# Side-chain replacements in a nanobody directed at a peroxiredoxin

The target is a peroxiredoxin from Methylacidiphilum.

Target sequence: MIKILTFILTVSRQSSRYQQFLEKLFFYHNQGYQIYIFCLDEGVKEIESLATLAEGVHVLGCAYANQARSLPVIEKATYGGLGLLADLIFGSDLIMAF

Starting nanobody, numbered sequentially rather than by an antibody scheme: QVQLQESGGGSVQAGGSLTLSCAASGYTFSLYAMGWFRQAPGKENEGVAAISATGVLTTYADSVKGRFTISRDNAKDTVYLRMNSLKPEDTAIYYCASGRGRLNLIRGLDYWGQGTQVTVSS

Co-folded model of the target and the binder:
Amino acid sequence: MIKILTFILTVSRQSSRYQQFLEKLFFYHNQGYQIYIFCLDEGVKEIESLATLAEGVHVLGCAYANQARSLPVIEKATYGGLGLLADLIFGSDLIMAF
Amino acid sequence: QVQLQESGGGSVQAGGSLTLSCAASGYTFSLYAMGWFRQAPGKENEGVAAISATGVLTTYADSVKGRFTISRDNAKDTVYLRMNSLKPEDTAIYYCASGRGRLNLIRGLDYWGQGTQVTVSS
Repeated sequence: MIKILTFILTVSRQSSRYQQFLEKLFFYHNQGYQIYIFCLDEGVKEIESLATLAEGVHVLGCAYANQARSLPVIEKATYGGLGLLADLIFGSDLIMAF
Repeated sequence: QVQLQESGGGSVQAGGSLTLSCAASGYTFSLYAMGWFRQAPGKENEGVAAISATGVLTTYADSVKGRFTISRDNAKDTVYLRMNSLKPEDTAIYYCASGRGRLNLIRGLDYWGQGTQVTVSS
């Protein structure tokens, strides 16, 4: 069975934690994890760049945070709220937050 | 009185396609993960595909990756399995099942359908 990892991303690339996130992302992607990235707060700023990053990397975002920042809706990303996040948390094998 | 009813099974030649449906009733479908399982004669039941409650997470058995697609419509309380590039090895009774918990199909399957036959001939 393929392992599922969900990242909860709250920061943009302006934060030093963004580089730590990228290091973990590439590490687990190289290990064959099916990866989901749920972006909220400042993390929604990164949806567009992350949505085209690699095969096997799925990007989601907090609809409220995205709208509050007047950011475009990216066709390849999935948008929702707490129900979507809960679904990811309950369904995944591993969760990491940044 | 939870009920899961599969439909869409039948006979098809190798290389063909079928779409299975599973209609659910008697519970809050949108809060449950759904799975498709199959059992060939003389073999153990095996997981084929699973989908989370919102539909955002999906997993597949290695034997069907790239050929089968699971999806759901929570407004219609229905889960689907689109099966392309069918092989004789896909011949089995296909069951839908409903449960809660992790998507990798190791626990939490509370309800099962009665099954629908899929036969793939050479």

All structures and changes in binding described here are computational predictions, not experimental observations.

## CDR2, CDR3 and the target's helical face

The first candidate combines p.Ala53Trp and p.Arg102Ile in the binder, and the modelled interface deteriorates sharply. In the starting design, the backbone of Ala53 in CDR2 hydrogen-bonds to target Asp87, while Arg102 in CDR3 grazes target residues Phe90 to Asp93. The candidate cannot be placed reliably on the target. An indole may crowd the backbone bond, but either replacement could be responsible.

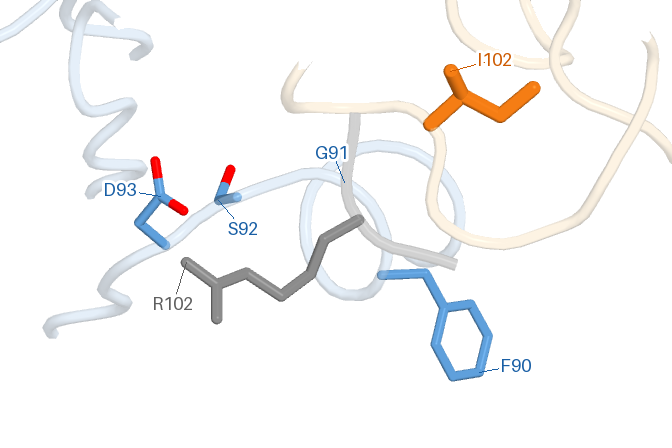
The p.Arg102Ile replacement is overlaid on the earlier pose, with the old side chain in gray, the new one in orange and target Phe90, Gly91, Ser92 and Asp93 in blue. These views use one predicted model apiece and draw its polar contacts as dashes; the description keeps to bonds found in a majority of the models.

Pairing p.Ala53His with p.Leu103Asn also causes a large deterioration. Binder Leu103 originally brushes target Ile4 and Gly91, and the new pose is uncertain. Both candidates put a ring at position 53, which suggests limited room there, although neither isolates that effect.

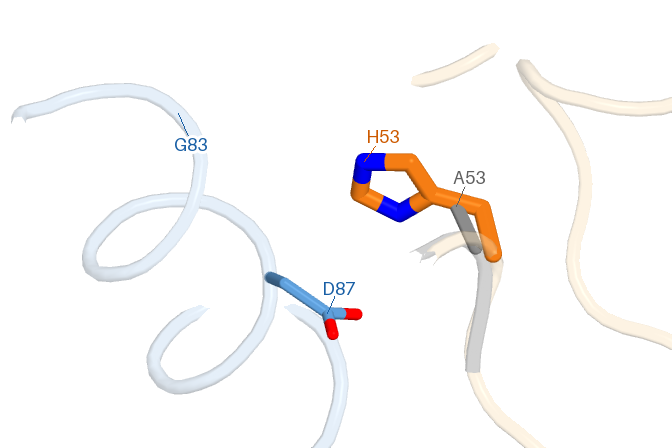
The p.Ala53His replacement is shown with target Gly83 and Asp87.

With p.Thr54Tyr and p.Gly101Met, the modelled interface again deteriorates severely. Binder Thr54 rests against target Asp87 and hydrogen-bonds to it through both backbone and side chain, whereas Gly101 only skims target Phe90 and Gly91. No dependable pose emerges. Tyrosine carries its hydroxyl much farther from the backbone and probably cannot reproduce threonine's compact hold on the carboxylate.

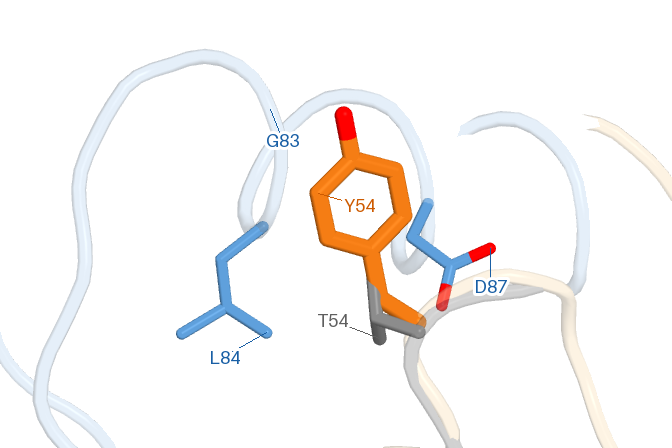
The p.Thr54Tyr replacement is overlaid on the earlier pose beside target Gly83, Leu84 and Asp87.

On its own, p.Leu109Phe leaves the modelled interface about as favorable as before. Neither residue at this CDR3 position keeps contact with the target. Elsewhere, binder Thr59 and Leu105 gain packing against target Ile2, while Val56 loses target Leu88 and Asn104 loses its contacts with target Met1 and Ile2. These shifts may cancel, and the replacement is not retained.

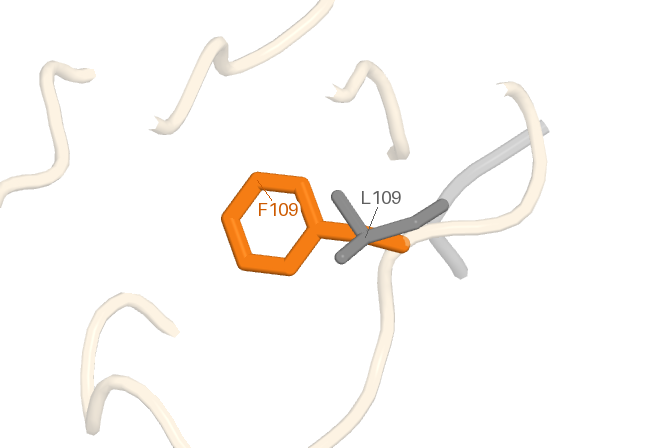
The p.Leu109Phe replacement is shown with no target residue near enough to draw.

The next candidate carries p.Val56Phe and p.Thr58Ile, and the modelled interface deteriorates. Binder Val56 normally sits against a hydrophobic patch of target Leu60, Leu84 and Leu88, and the Thr58 backbone bonds to target Gln34. Phenylalanine matches the patch in chemistry but perhaps not in shape, a tentative reading because the new pose is unreliable.

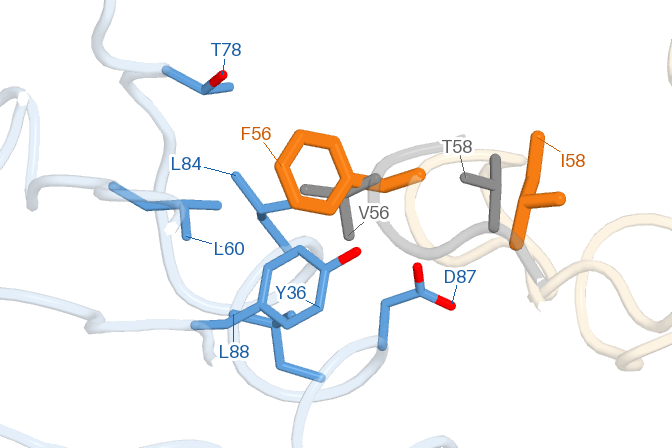
The p.Val56Phe and p.Thr58Ile replacements appear among target Tyr36, Leu60, Leu84 and Leu88.

Introducing p.Leu105Tyr in CDR3 improves the modelled interface, and this candidate succeeds the starting sequence as the working design. Neither leucine nor tyrosine engages the target steadily. However, binder Ala50 and Thr59 now lie against target Met1, and the Thr58 backbone gains a hydrogen bond to target Tyr36. The benefit appears indirect, perhaps arising from a change in how CDR2 is seated.

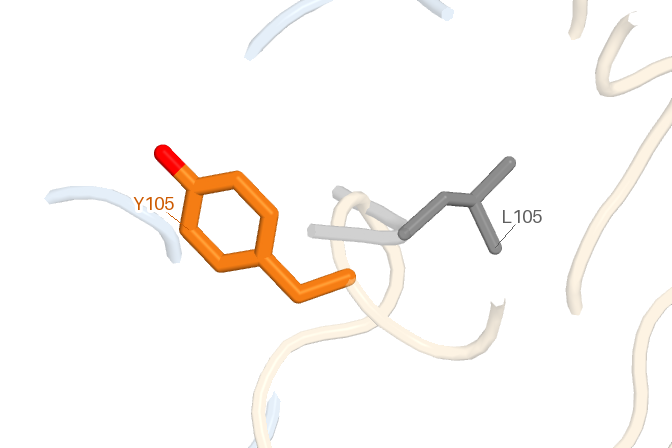
The p.Leu105Tyr replacement is shown with the old binder superposed on the new pose and no target residue within drawing range.

## The acidic sites at target Asp87 and Asp93

When p.Ser52Asn and p.Asn104Gln are made together, the modelled interface deteriorates. Binder Ser52 hydrogen-bonds to target Asp87, but asparagine scarcely meets it, and the backbone bonds from Ala53 and Thr54 to that carboxylate disappear too. Binder Gln104 still engages target Asp93 but gives up asparagine's bonds to the backbone of target Met1 and Ile2. Either disrupted polar network could account for the result.

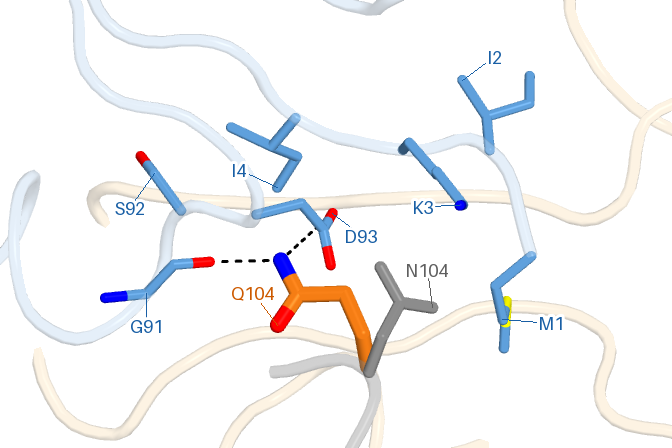
The p.Asn104Gln replacement is shown with target Met1 to Ile4 and Gly91 to Asp93.

The combination of p.Thr54Ser and p.Gly101Val brings a steep deterioration, with no trustworthy pose. Serine keeps a hydroxyl but lacks the methyl group that may help orient Thr54 against target Asp87. Valine, meanwhile, could restrict CDR3 where glycine passes close to target Phe90 and Gly91. The two effects cannot be separated.

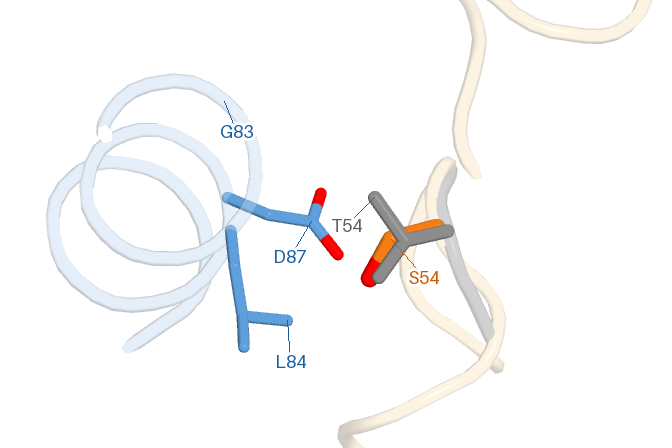
The p.Thr54Ser replacement is overlaid on the earlier pose near target Gly83, Leu84 and Asp87.

With p.Leu31Thr and p.Ser52Gln, the modelled interface improves, and both enter the working design. Position 31 in CDR1 has no persistent target contact before or after. Binder Gln52 preserves serine's hydrogen bond to target Asp87, adds another to that residue's backbone, and lies against target Asp87 and Gly91. Binder Thr54 also gains contact with target Leu84, although some contacts lapse, including a backbone bond between binder Leu103 and target Gly91. Glutamine plausibly has the reach that serine and asparagine lack, though a contribution from Thr31 remains possible.

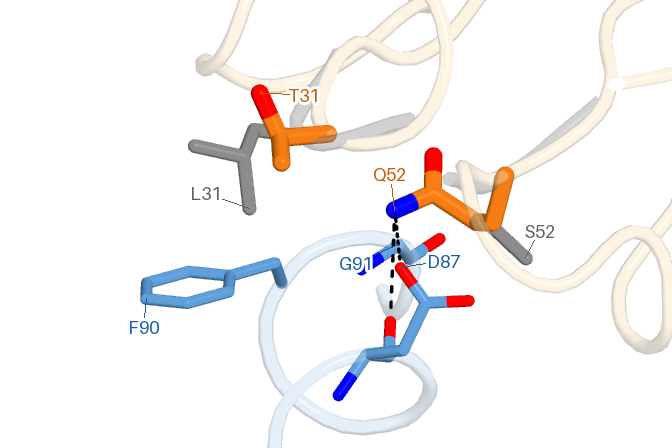
The p.Ser52Gln and p.Leu31Thr replacements are shown with target Asp87, Phe90 and Gly91.

A candidate bearing p.Thr54Val and p.Leu103Gln makes the modelled interface deteriorate greatly. Its placement is unresolved, but valine, although shaped like threonine, has no hydroxyl to offer target Asp87. Binder Leu103 only brushes target Met1 in the working design, so position 54 is the likelier, though unproven, cause.

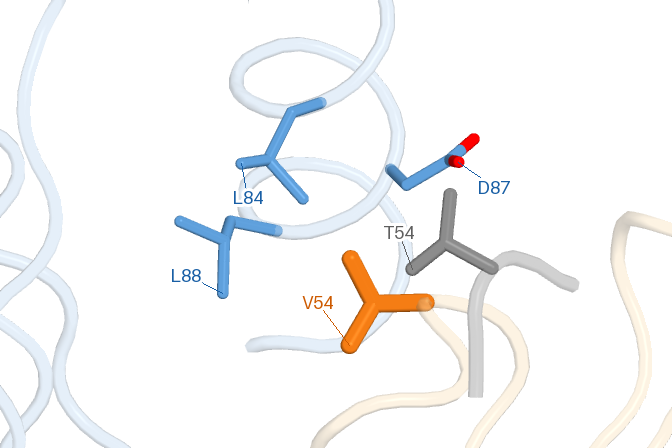
The p.Thr54Val replacement is shown beside target Leu84, Asp87 and Leu88.

Combining p.Thr58Trp with p.Asn104Lys likewise produces a large deterioration. Binder Trp58 keeps the backbone bonds to target Gln34 and Tyr36. Lys104 exchanges asparagine's hydrogen bond to target Asp93 for a salt bridge and also contacts target Met1 and Ile2, while binder Lys65 loses its bond to target Gln34. These contacts do not explain so large a decline, and they show that a new charge pair does not guarantee better predicted binding.

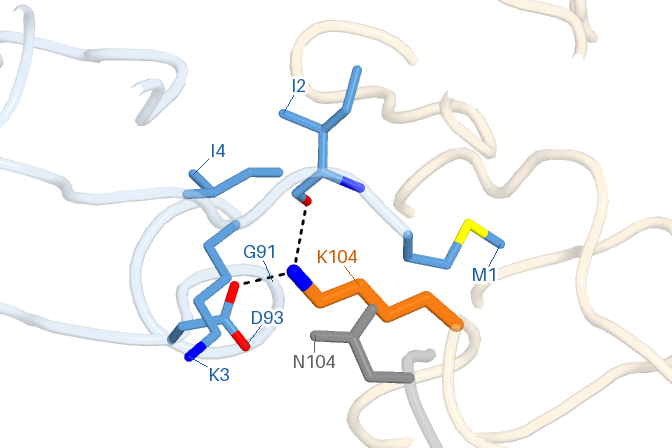
The p.Asn104Lys replacement is shown with target Met1 to Ile4, Gly91 and Asp93.

## CDR2 between the target's helix and strands

The single replacement p.Gly55His makes the modelled interface deteriorate sharply. Binder Gly55 lightly touches target Asp87, whereas histidine finds no lasting partner, and Asn104 gains packing on target Met1. The contacts offer little explanation. Glycine may permit a CDR2 backbone conformation that other residues adopt poorly.

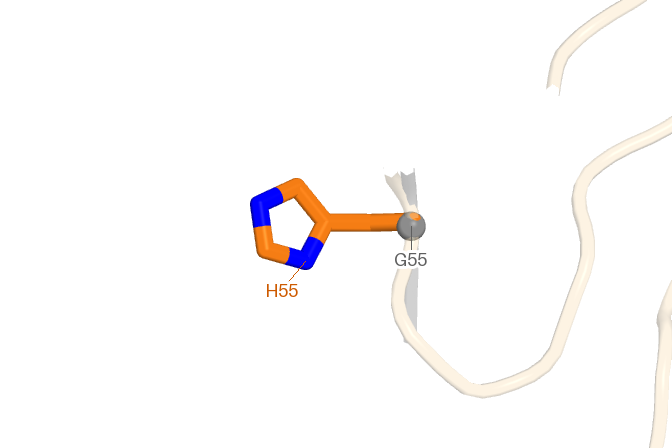
The p.Gly55His replacement is shown without target residues, none being close enough to draw.

After p.Leu57Phe, the deterioration is also severe. Binder Leu57 nestles among target Ile4, Tyr36, Leu88 and Gly91, bridging strands and helix, and the phenylalanine candidate has no well-defined pose. Since both side chains are hydrophobic, the site probably discriminates by size and shape.

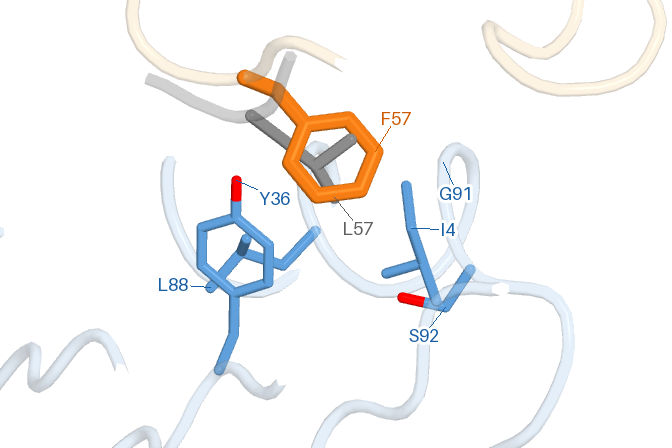
The p.Leu57Phe replacement appears among target Ile4, Tyr36, Leu88, Gly91 and Ser92.

With p.Gln52Ile, the modelled interface deteriorates. Isoleucine makes contact with target Asp87 and Leu88 but cannot supply glutamine's hydrogen bonds, and binder Leu57 loses contact with target Gly91. This isolated change supports the inference that position 52 benefits from a well-placed polar group more than from packing alone.

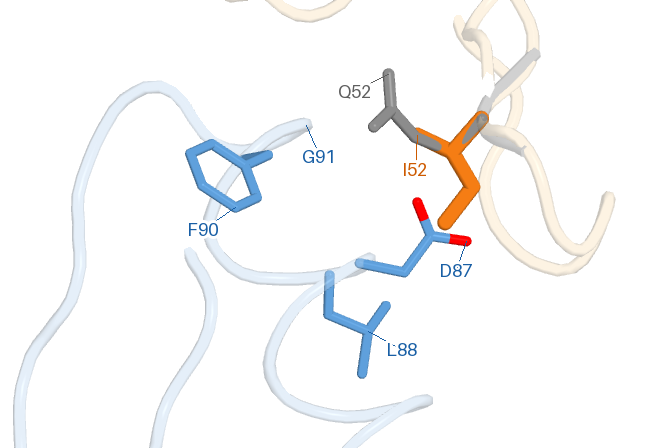
The p.Gln52Ile replacement is shown with target Asp87, Leu88, Phe90 and Gly91.

Together, p.Val56His and p.Thr59Phe cause the modelled interface to deteriorate steeply. In the working design, Val56 rests on target Leu84, while Thr59 contacts target Met1 and Ile4 and bonds to the backbone of target Ile2. The new contacts cannot be assigned with confidence. A polar ring may suit the leucine surface poorly, and phenylalanine removes a hydroxyl beside the target's N terminus.

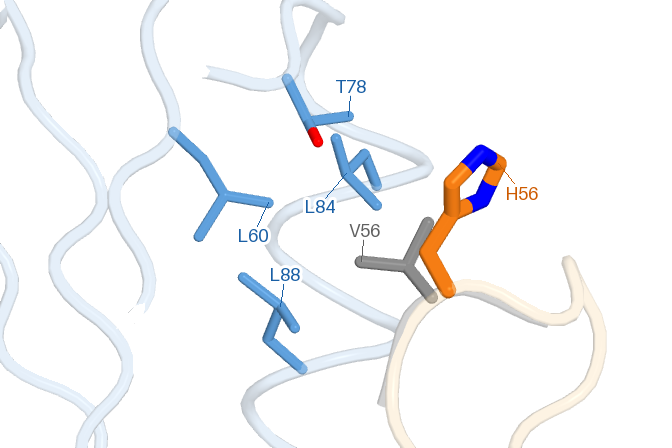
The p.Val56His replacement is overlaid on the earlier pose with target Leu60, Thr78, Leu84 and Leu88.

For p.Gly55Arg with p.Gly101Asn, the modelled interface deteriorates. Binder Arg55 makes no stable contact, despite the nearby negative charge of target Asp87, and Asn101 grazes target Phe90 much as glycine does. Lost backbone freedom would fit both this result and that of histidine at position 55, but the contacts do not establish a cause.

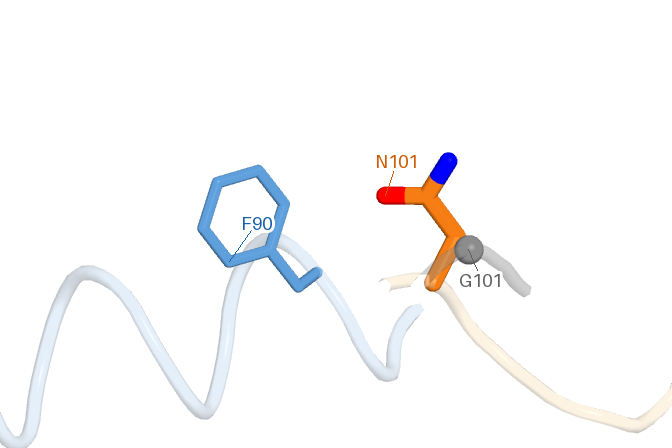
The p.Gly101Asn replacement is shown beside target Phe90.

When p.Thr58Leu accompanies p.Leu109Phe, the modelled interface improves, and both are retained. Binder Leu58 keeps the backbone bonds to target Gln34 and Tyr36, and Phe109 has no steady target partner. Elsewhere, binder Asp62 meets target Ile2, Arg102 meets target Ser92, and Leu103 regains its backbone bond to target Gly91, while Thr54 loses target Leu84. The earlier neutrality of Phe109 points toward Leu58 or the combination, though that comparison involves a different background. Tryptophan preserves the same backbone bonds at position 58, so these alone cannot explain the gain.

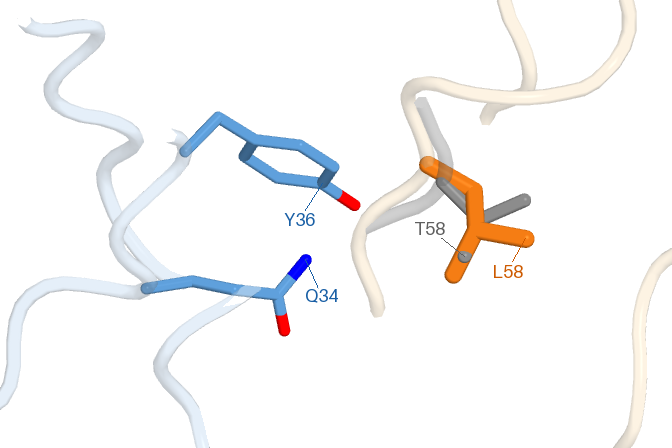
The p.Thr58Leu replacement is shown with target Gln34 and Tyr36.

## The interface as a whole

The best design overall carries p.Leu31Thr, p.Ser52Gln, p.Thr58Leu, p.Leu105Tyr and p.Leu109Phe. Its modelled interface is greatly improved over the start and is predicted with confidence.

Final sequence: QVQLQESGGGSVQAGGSLTLSCAASGYTFSTYAMGWFRQAPGKENEGVAAIQATGVLLTYADSVKGRFTISRDNAKDTVYLRMNSLKPEDTAIYYCASGRGRLNYIRGFDYWGQGTQVTVSS

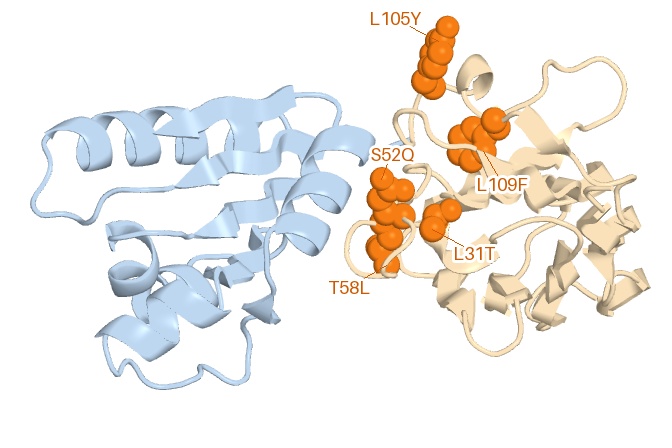
The final complex has the target in pale blue, the binder in pale orange and the side chains that differ from the start as orange spheres.

The predictions favor a binder whose CDR2 surrounds target Asp87 with hydrogen-bond donors, with a long polar glutamine at position 52 and a compact threonine at 54. Beside them, the aliphatic Val56 and Leu57 cover the hydrophobic surface formed by target Ile4, Tyr36, Leu84 and Leu88. Binder position 58 engages target Gln34 and Tyr36 through its backbone and accommodates leucine. The small polar Thr59 and Asn104 hold the target's N terminus, with Asn104 also bonding to target Asp93. Tyrosine is favored at binder position 105, apparently for an indirect effect.

The predictions most directly disfavor phenylalanine at binder position 57, histidine in place of Gly55 and isoleucine in place of Gln52. Paired replacements also caution, less conclusively, against rings at positions 53, 56, 58 and 59, longer side chains at 104, and giving up Thr54 or Gly101.